# Binding a cupin site with mixed charged and nonpolar chemistry

This site on a cupin type-2 domain-containing protein from Pseudomonadota posed a problem of mixed chemistry. Histidines, arginines and acidic residues, costly to bury without polar partners, lay beside strands bearing leucine, proline and valine. An 87-residue helical minibinder had to accommodate both kinds of surface.

Target sequence: MAAAADTAPAMSIINEEEVKRDEPPPHGAIGMSTAYRISDAAPAPRSMEFRKRILHPGAEIGLHPIAHDEVYYVLSGTGSVTSDGKTAPLKAGMAAYLYKGAVVGIKQTGAEALSIIVSYPNAAH

Starting binder: GDEDEDPEENAMLERLPLEQIALRIAKELIRQYLGDGLSPEELRRIMEMMRYIIRVALKHFDTEEEKIAAAMRYMRKFLATLRAARQ

Predicted structure:
Amino acid sequence: MAAAADTAPAMSIINEEEVKRDEPPPHGAIGMSTAYRISDAAPAPRSMEFRKRILHPGAEIGLHPIAHDEVYYVLSGTGSVTSDGKTAPLKAGMAAYLYKGAVVGIKQTGAEALSIIVSYPNAAH
Amino acid sequence: GDEDEDPEENAMLERLPLEQIALRIAKELIRQYLGDGLSPEELRRIMEMMRYIIRVALKHFDTEEEKIAAAMRYMRKFLATLRAARQ
Repeated sequence: MAAAADTAPAMSIINEEEVKRDEPPPHGAIGMSTAYRISDAAPAPRSMEFRKRILHPGAEIGLHPIAHDEVYYVLSGTGSVTSDGKTAPLKAGMAAYLYKGAVVGIKQTGAEALSIIVSYPNAAH
Repeated sequence: GDEDEDPEENAMLERLPLEQIALRIAKELIRQYLGDGLSPEELRRIMEMMRYIIRVALKHFDTEEEKIAAAMRYMRKFLATLRAARQ
């Protein structure tokens, strides 16, 4: 009995602490962040990404275009999301749904770090 | 978002003739939105973002017309946002 070479496993269970990395946030290296590229630990094939990032005080994911819909969901702290020049505050339990074609960014606000989930589909699927 | 980039793919995209056309458009749009008074270092940083925008358009759209249109749309949105932030 041979295992199938390219089929997905039944599930992949991932502990974010095993993928934790401190690094400047993407799109401008504005401040410092802690990245948890959770879905990178799920074996291919996969059709979406699911990641966590903690923006330390003063940090931002700088303005950039997105080629897919994506979501920022706030776990804790507060932030300000921008999409196509319009801004909105976010706090724990809120999500920004961002549409393909927008120029977007998010910055940490307030005294506490901003902890978010970032999720988006992979381009191939 | 939090997307990673592939340096080999980026290098290949930067060799395309369409990328050169889009770069000329970017330079004109920078003048239109931000004027002629940018320092050489400011211009360099903005051009780096313009190149990133072009790569996004080249990767994610099919025809040359769609790629140029998307690049121009993203460039205008970014430059308008940058102009407002500098006010």

The structures and all effects on binding came from computation, not experiment. Each mutant was made from, and compared with, the best design so far, called the parent sequence.

At the start, the binder's N-terminal loop, Gly1 to Asp4, lay among the target's histidines and arginines. Binder helices 3 and 4 covered target Leu63, Pro65 and Val103.

## The helical face and its scaffold

The change p.Tyr52Gln, in helix 3, weakened the modelled interaction. The tyrosine had rested against target His27 and Pro65, and the mutant could not be placed reliably. Flexible, polar glutamine was probably a poor substitute for a broad ring.

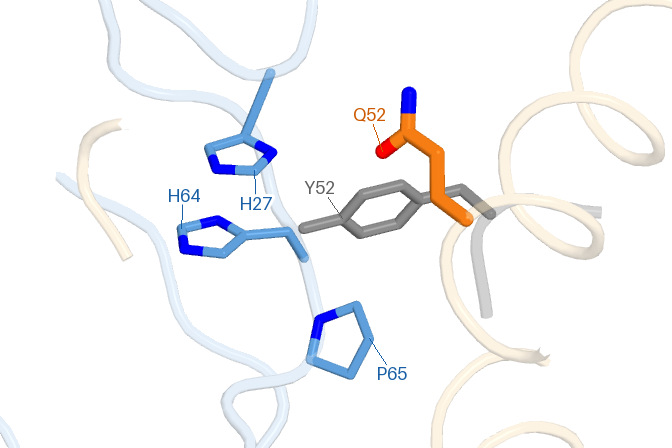
The p.Tyr52Gln change, with the old side chain in gray, the new one in orange, and target His27, His64 and Pro65 in blue. Here and below, any dashes link polar atoms that lie close in one sampled model; the discussion ignores those that don't recur across predictions.

In helix 2, p.Ile21Glu was expected to enhance affinity, and it entered the parent sequence. Neither isoleucine nor glutamate touched the target consistently, so the contacts did not explain the gain.

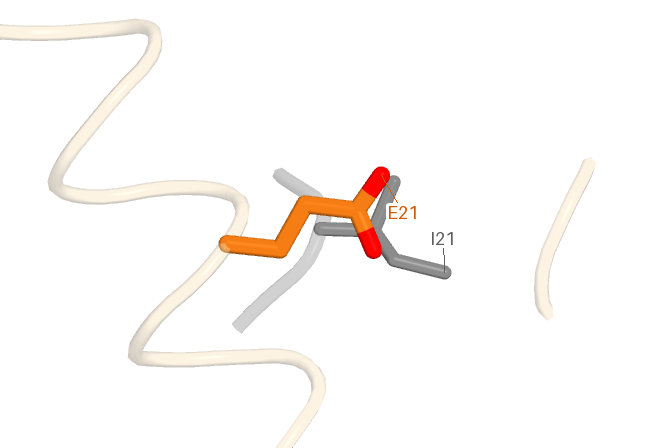
The p.Ile21Glu change, with no target residue near enough to draw.

With p.Lys77Arg in helix 4, the modelled interaction became much weaker. The lysine had lain against target Asp84 and Val103, forming a salt bridge to Asp84 and a hydrogen bond to the target's Gly101 backbone. No dependable arrangement emerged for arginine. Since the charge was conserved, the loss suggested that the broad guanidinium group could not reproduce the geometry of lysine's compact ammonium tip.

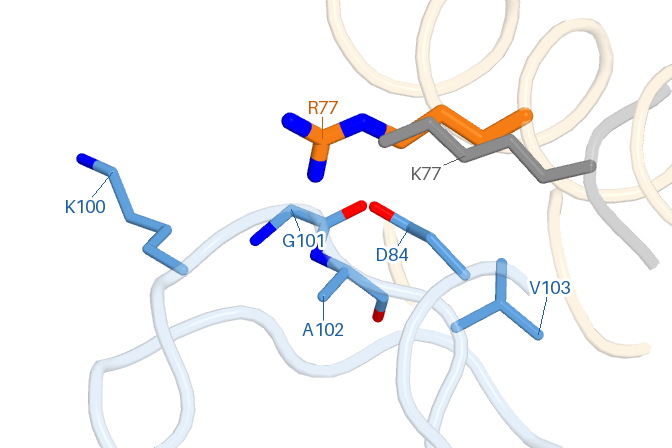
The p.Lys77Arg change beside target Asp84, Gly101 and Val103.

## The N-terminal loop and helix 4

The loop change p.Asp2His was expected to reduce affinity sharply. The aspartate had formed a salt bridge with target Arg53, touched target Arg51 and Val118, and hydrogen-bonded to Arg51 through its backbone. The mutant's position was uncertain, but removing a carboxylate from between arginines was a plausible cause, as histidine is mostly neutral.

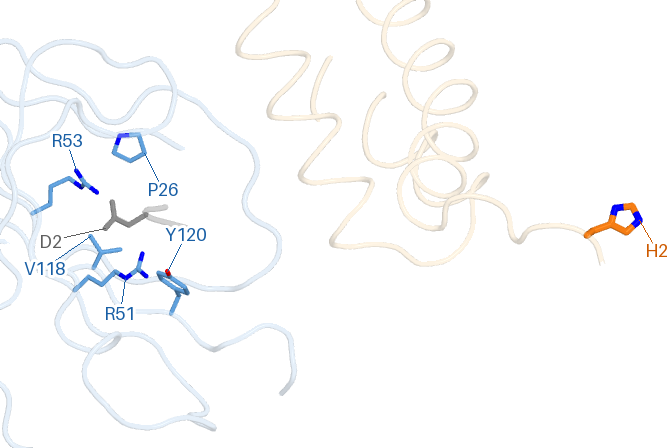
The p.Asp2His mutant superimposed on the earlier design's pose, near target Arg51, Arg53 and Val118.

Combining p.Glu3Ile in the loop with p.Leu82Arg in helix 4 made the modelled interaction weaker. Binder Glu3 had hydrogen-bonded to target His68 and leaned on target Tyr120, though it sat near the like charge of target Glu70. Binder Leu82 had made no persistent contact. The mutant gave no trustworthy complex, and the cost could not be assigned to either change.

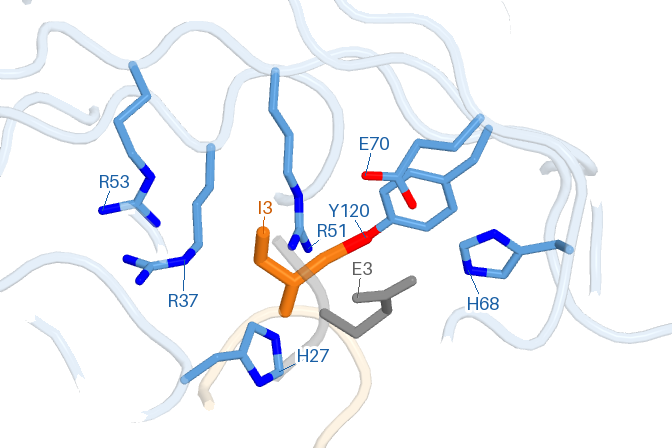
The p.Glu3Ile change among target residues including His68, Glu70 and Tyr120.

The helix 4 change p.Phe78Val made the modelled interaction much stronger and was carried forward. Valine met target Leu63 and Val103, just as phenylalanine had. Nearby, binder Tyr74 gained contact with Val103 and lost its hydrogen bond to the backbone of target Ile66. A smaller, branched side chain may have let the helix settle more comfortably while still covering the nonpolar patch.

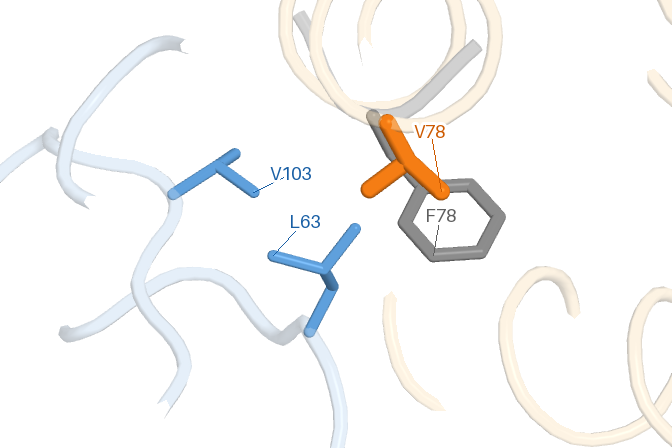
The p.Phe78Val change against target Leu63 and Val103.

Back in the loop, p.Gly1Leu together with p.Asp4Tyr was expected to reduce affinity. Leucine reached target Pro26, Ile61 and Val118, and its backbone kept glycine's hydrogen bonds to target His27 and Glu70, but not to His64. Tyrosine only grazed target Ala67, whereas the aspartate had formed salt bridges with target Arg37 and Arg51, despite lying near target Asp40.

Elsewhere, binder Arg45 and Glu48 gained contact with target Gly28, but binder Asp2 lost its backbone bond to target Arg51 and binder Met49 left target Leu63. The added packing apparently failed to repay the lost interactions, although neither change was tested alone.

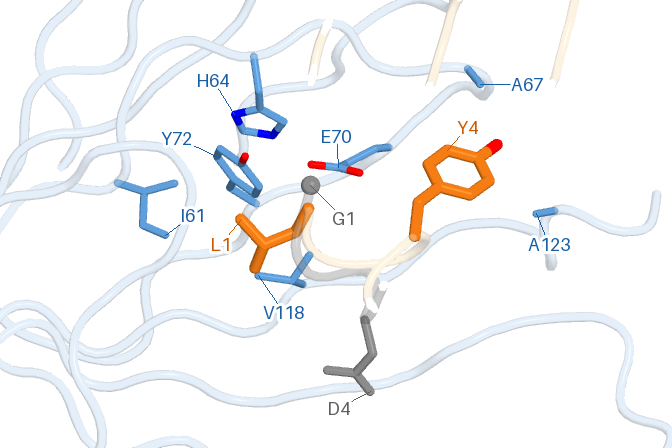
The p.Gly1Leu and p.Asp4Tyr changes, with target Ile61, His64, Ala67, Glu70 and Val118.

The p.Val78Ile mutant left predicted affinity about the same, so the parent sequence kept valine. Isoleucine also contacted target Leu63 and Val103, and binder Asp2 picked up a hydrogen bond to target Tyr120. The patch seemed to accept either branched aliphatic side chain.

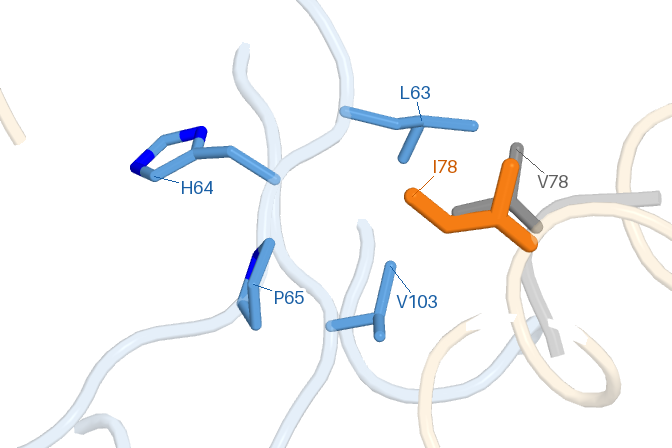
The p.Val78Ile change near target Leu63, His64, Pro65 and Val103.

With p.Glu3Val, the modelled interaction was essentially unchanged, and the change was not retained. Valine stayed against target Tyr120 but gave up the hydrogen bond and packing with target His68, while the backbone of binder Asp2 gained a hydrogen bond to Tyr120. Relief of repulsion from target Glu70 may have offset the losses.

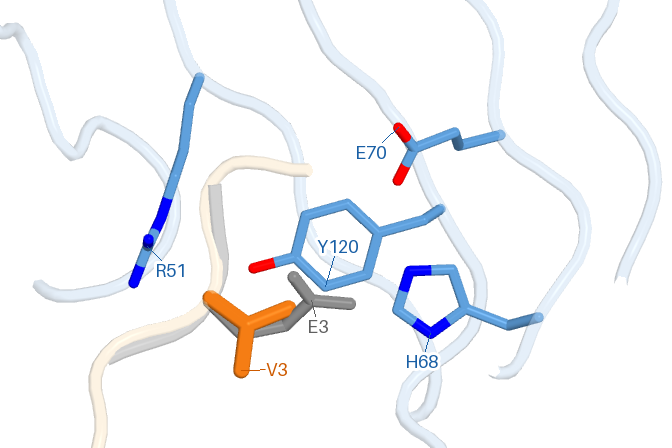
The p.Glu3Val change with target Arg51, His68, Glu70 and Tyr120.

Pairing p.Asp2Met with p.Lys77Tyr was expected to reduce affinity greatly. In the parent sequence, binder Asp2 had formed salt bridges with target Arg51 and Arg53, and binder Lys77 with target Asp84. Both replacements were uncharged, and no convincing bound structure resulted. Their shares could not be separated, though the result agreed with the earlier single changes at these positions.

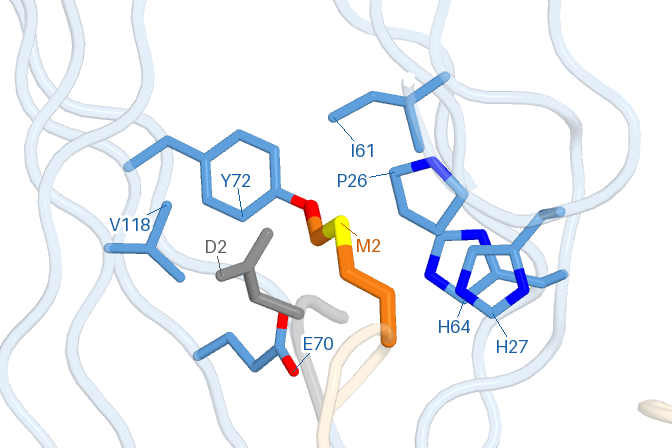
The p.Asp2Met change, with target residues including Pro26, His27, His64 and Glu70.

## The helices around target Pro65 and Gly28

Together, p.Ile53Thr in helix 3 and p.Val78Ile in helix 4 strengthened the modelled interaction, and both joined the parent sequence. Threonine kept the contact with target Pro65, and binder Ile78 those with target Leu63 and Val103. The backbone of binder Gly1 gained a hydrogen bond to target Tyr72, and binder Arg45 came against target Gly28 and Ile30.

Because p.Val78Ile alone had been neutral, the gain probably came from threonine or from the combination. A smaller residue over Pro65 may have allowed the binder to seat itself differently.

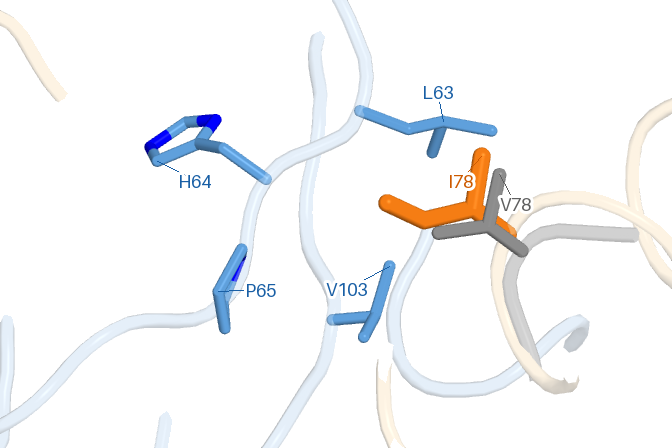
The p.Val78Ile change in the double mutant, beside target Leu63, His64, Pro65 and Val103.

Predicted affinity fell with p.Tyr52His. Tyrosine had spanned target His27, His64 and Pro65, whereas histidine engaged only His27, albeit with a hydrogen bond. Binder Gly1 also lost its bond to target Tyr72, and binder Glu48 its contact with target Gly28. Taken with the glutamine result, this suggested that the larger ring's coverage mattered more than a polar interaction.

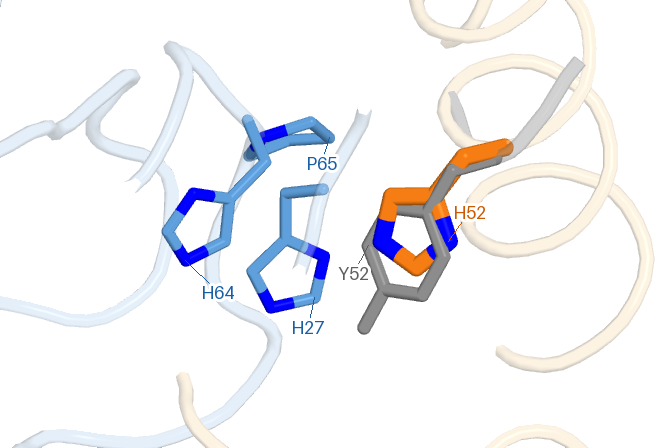
The p.Tyr52His change beside target His27, His64 and Pro65.

A turn away on helix 3, p.Glu48Ile made no appreciable difference to the modelled interaction and was not kept. Both side chains touched target Gly28, and binder Glu3 no longer lay close to target Glu70. Glycine offers only backbone, which may explain the indifference to an acidic or nonpolar neighbour.

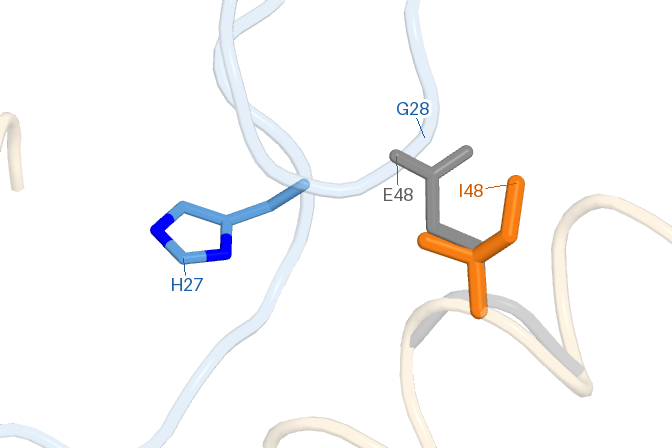
The p.Glu48Ile change near target His27 and Gly28.

In helix 4, p.Tyr74Phe was expected to leave affinity much as it was, and tyrosine stayed. Phenylalanine preserved the contacts with target Pro65, Gly101 and Val103. The hydroxyl appeared dispensable in this parent sequence, where the hydrogen bond to target Ile66 was already absent.

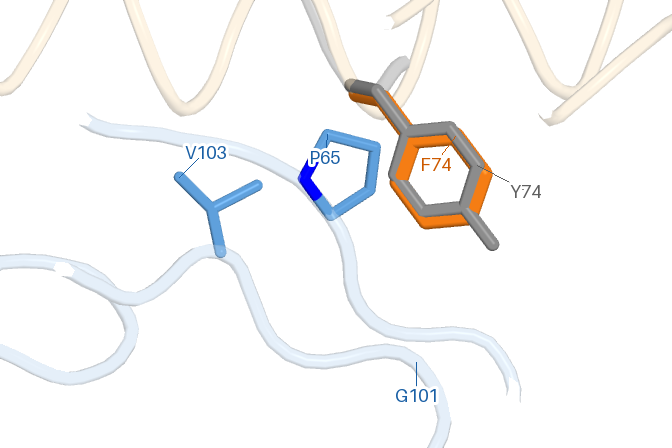
The p.Tyr74Phe change against target Pro65, Gly101 and Val103.

At the same position, p.Tyr74Ile gave a weaker modelled interaction. Isoleucine held target Pro65 but no longer reached Gly101 or Val103, and binder Glu48 lost touch with target Gly28. Hydrophobicity alone seemed insufficient without the reach of an aromatic ring.

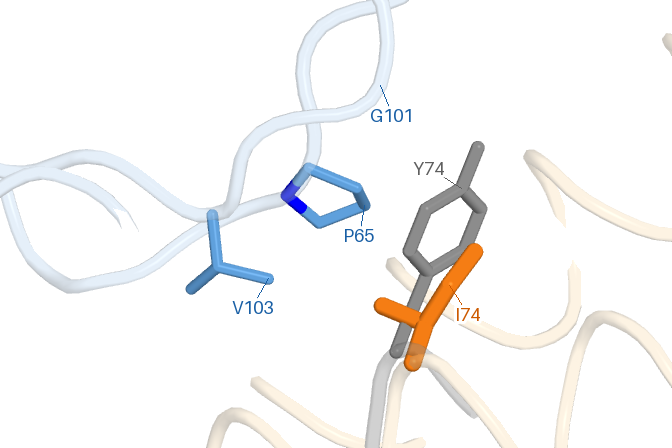
The p.Tyr74Ile change against target Pro65, Gly101 and Val103.

The mutant carrying p.Ala11Asp in helix 1 and p.Met49Arg in helix 3 was expected to reduce affinity substantially. Binder position 11 had no stable target contact before or after. Methionine had rested on target Gly62, while arginine merely brushed it and target His27, Gly28, Ile30 and Leu63. Binder Arg45 lost its contacts with Gly28 and Ile30, and binder Gly1 its bond to target Tyr72. A charge without an acidic partner may have unsettled the interface, although an effect of the aspartate could not be excluded.

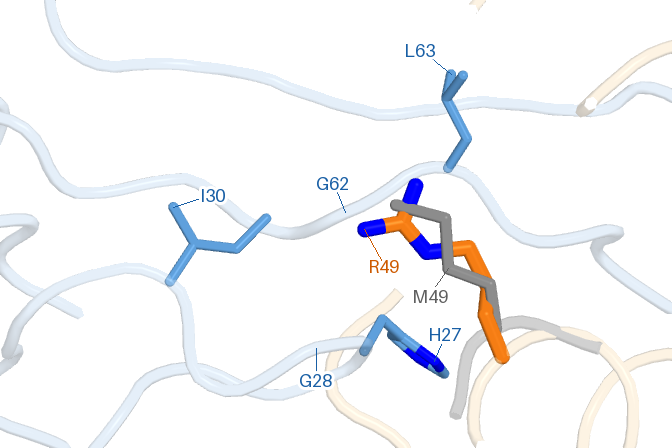
The p.Met49Arg change among target His27, Gly28, Ile30, Gly62 and Leu63.

## The interface as a whole

The best design in the series was the mutant made with p.Ile53Thr and p.Val78Ile. It differed from the start by p.Ile21Glu, p.Ile53Thr and p.Phe78Ile. Its modelled interaction was much stronger, and its interface was confidently predicted.

Final binder: GDEDEDPEENAMLERLPLEQEALRIAKELIRQYLGDGLSPEELRRIMEMMRYTIRVALKHFDTEEEKIAAAMRYMRKILATLRAARQ

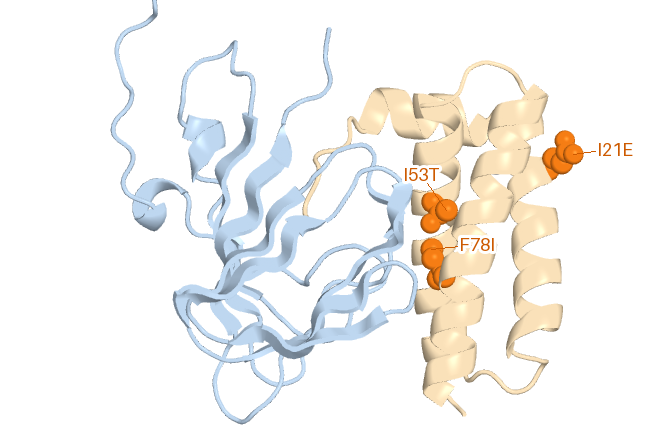
The whole final complex, with the target in pale blue, the binder in pale orange and side chains that differ from the start as orange spheres.

On the polar side, the predictions favored binder Asp2 against target Arg51 and Arg53, and binder Lys77 against target Asp84 and the Gly101 backbone. They also favored keeping binder Gly1, with its backbone hydrogen bonds, and Asp4, with its salt bridge, though these were tested only together.

For packing, they favored large aromatic rings around target Pro65: tyrosine at binder position 52, and tyrosine or phenylalanine at 74. Binder position 78 did best with valine or isoleucine against target Leu63 and Val103, and threonine at 53 was favored alongside Ile78. Glutamate was preferred at binder position 21 without an evident contact, while positions 3 and 48 tolerated valine and isoleucine, respectively.

The predictions argued against phenylalanine at binder position 78, smaller substitutes for the six-membered rings at 52 and 74, loss of the acid at 2, and even the conservative arginine at 77. Less certainly, they disfavored arginine in place of binder Met49.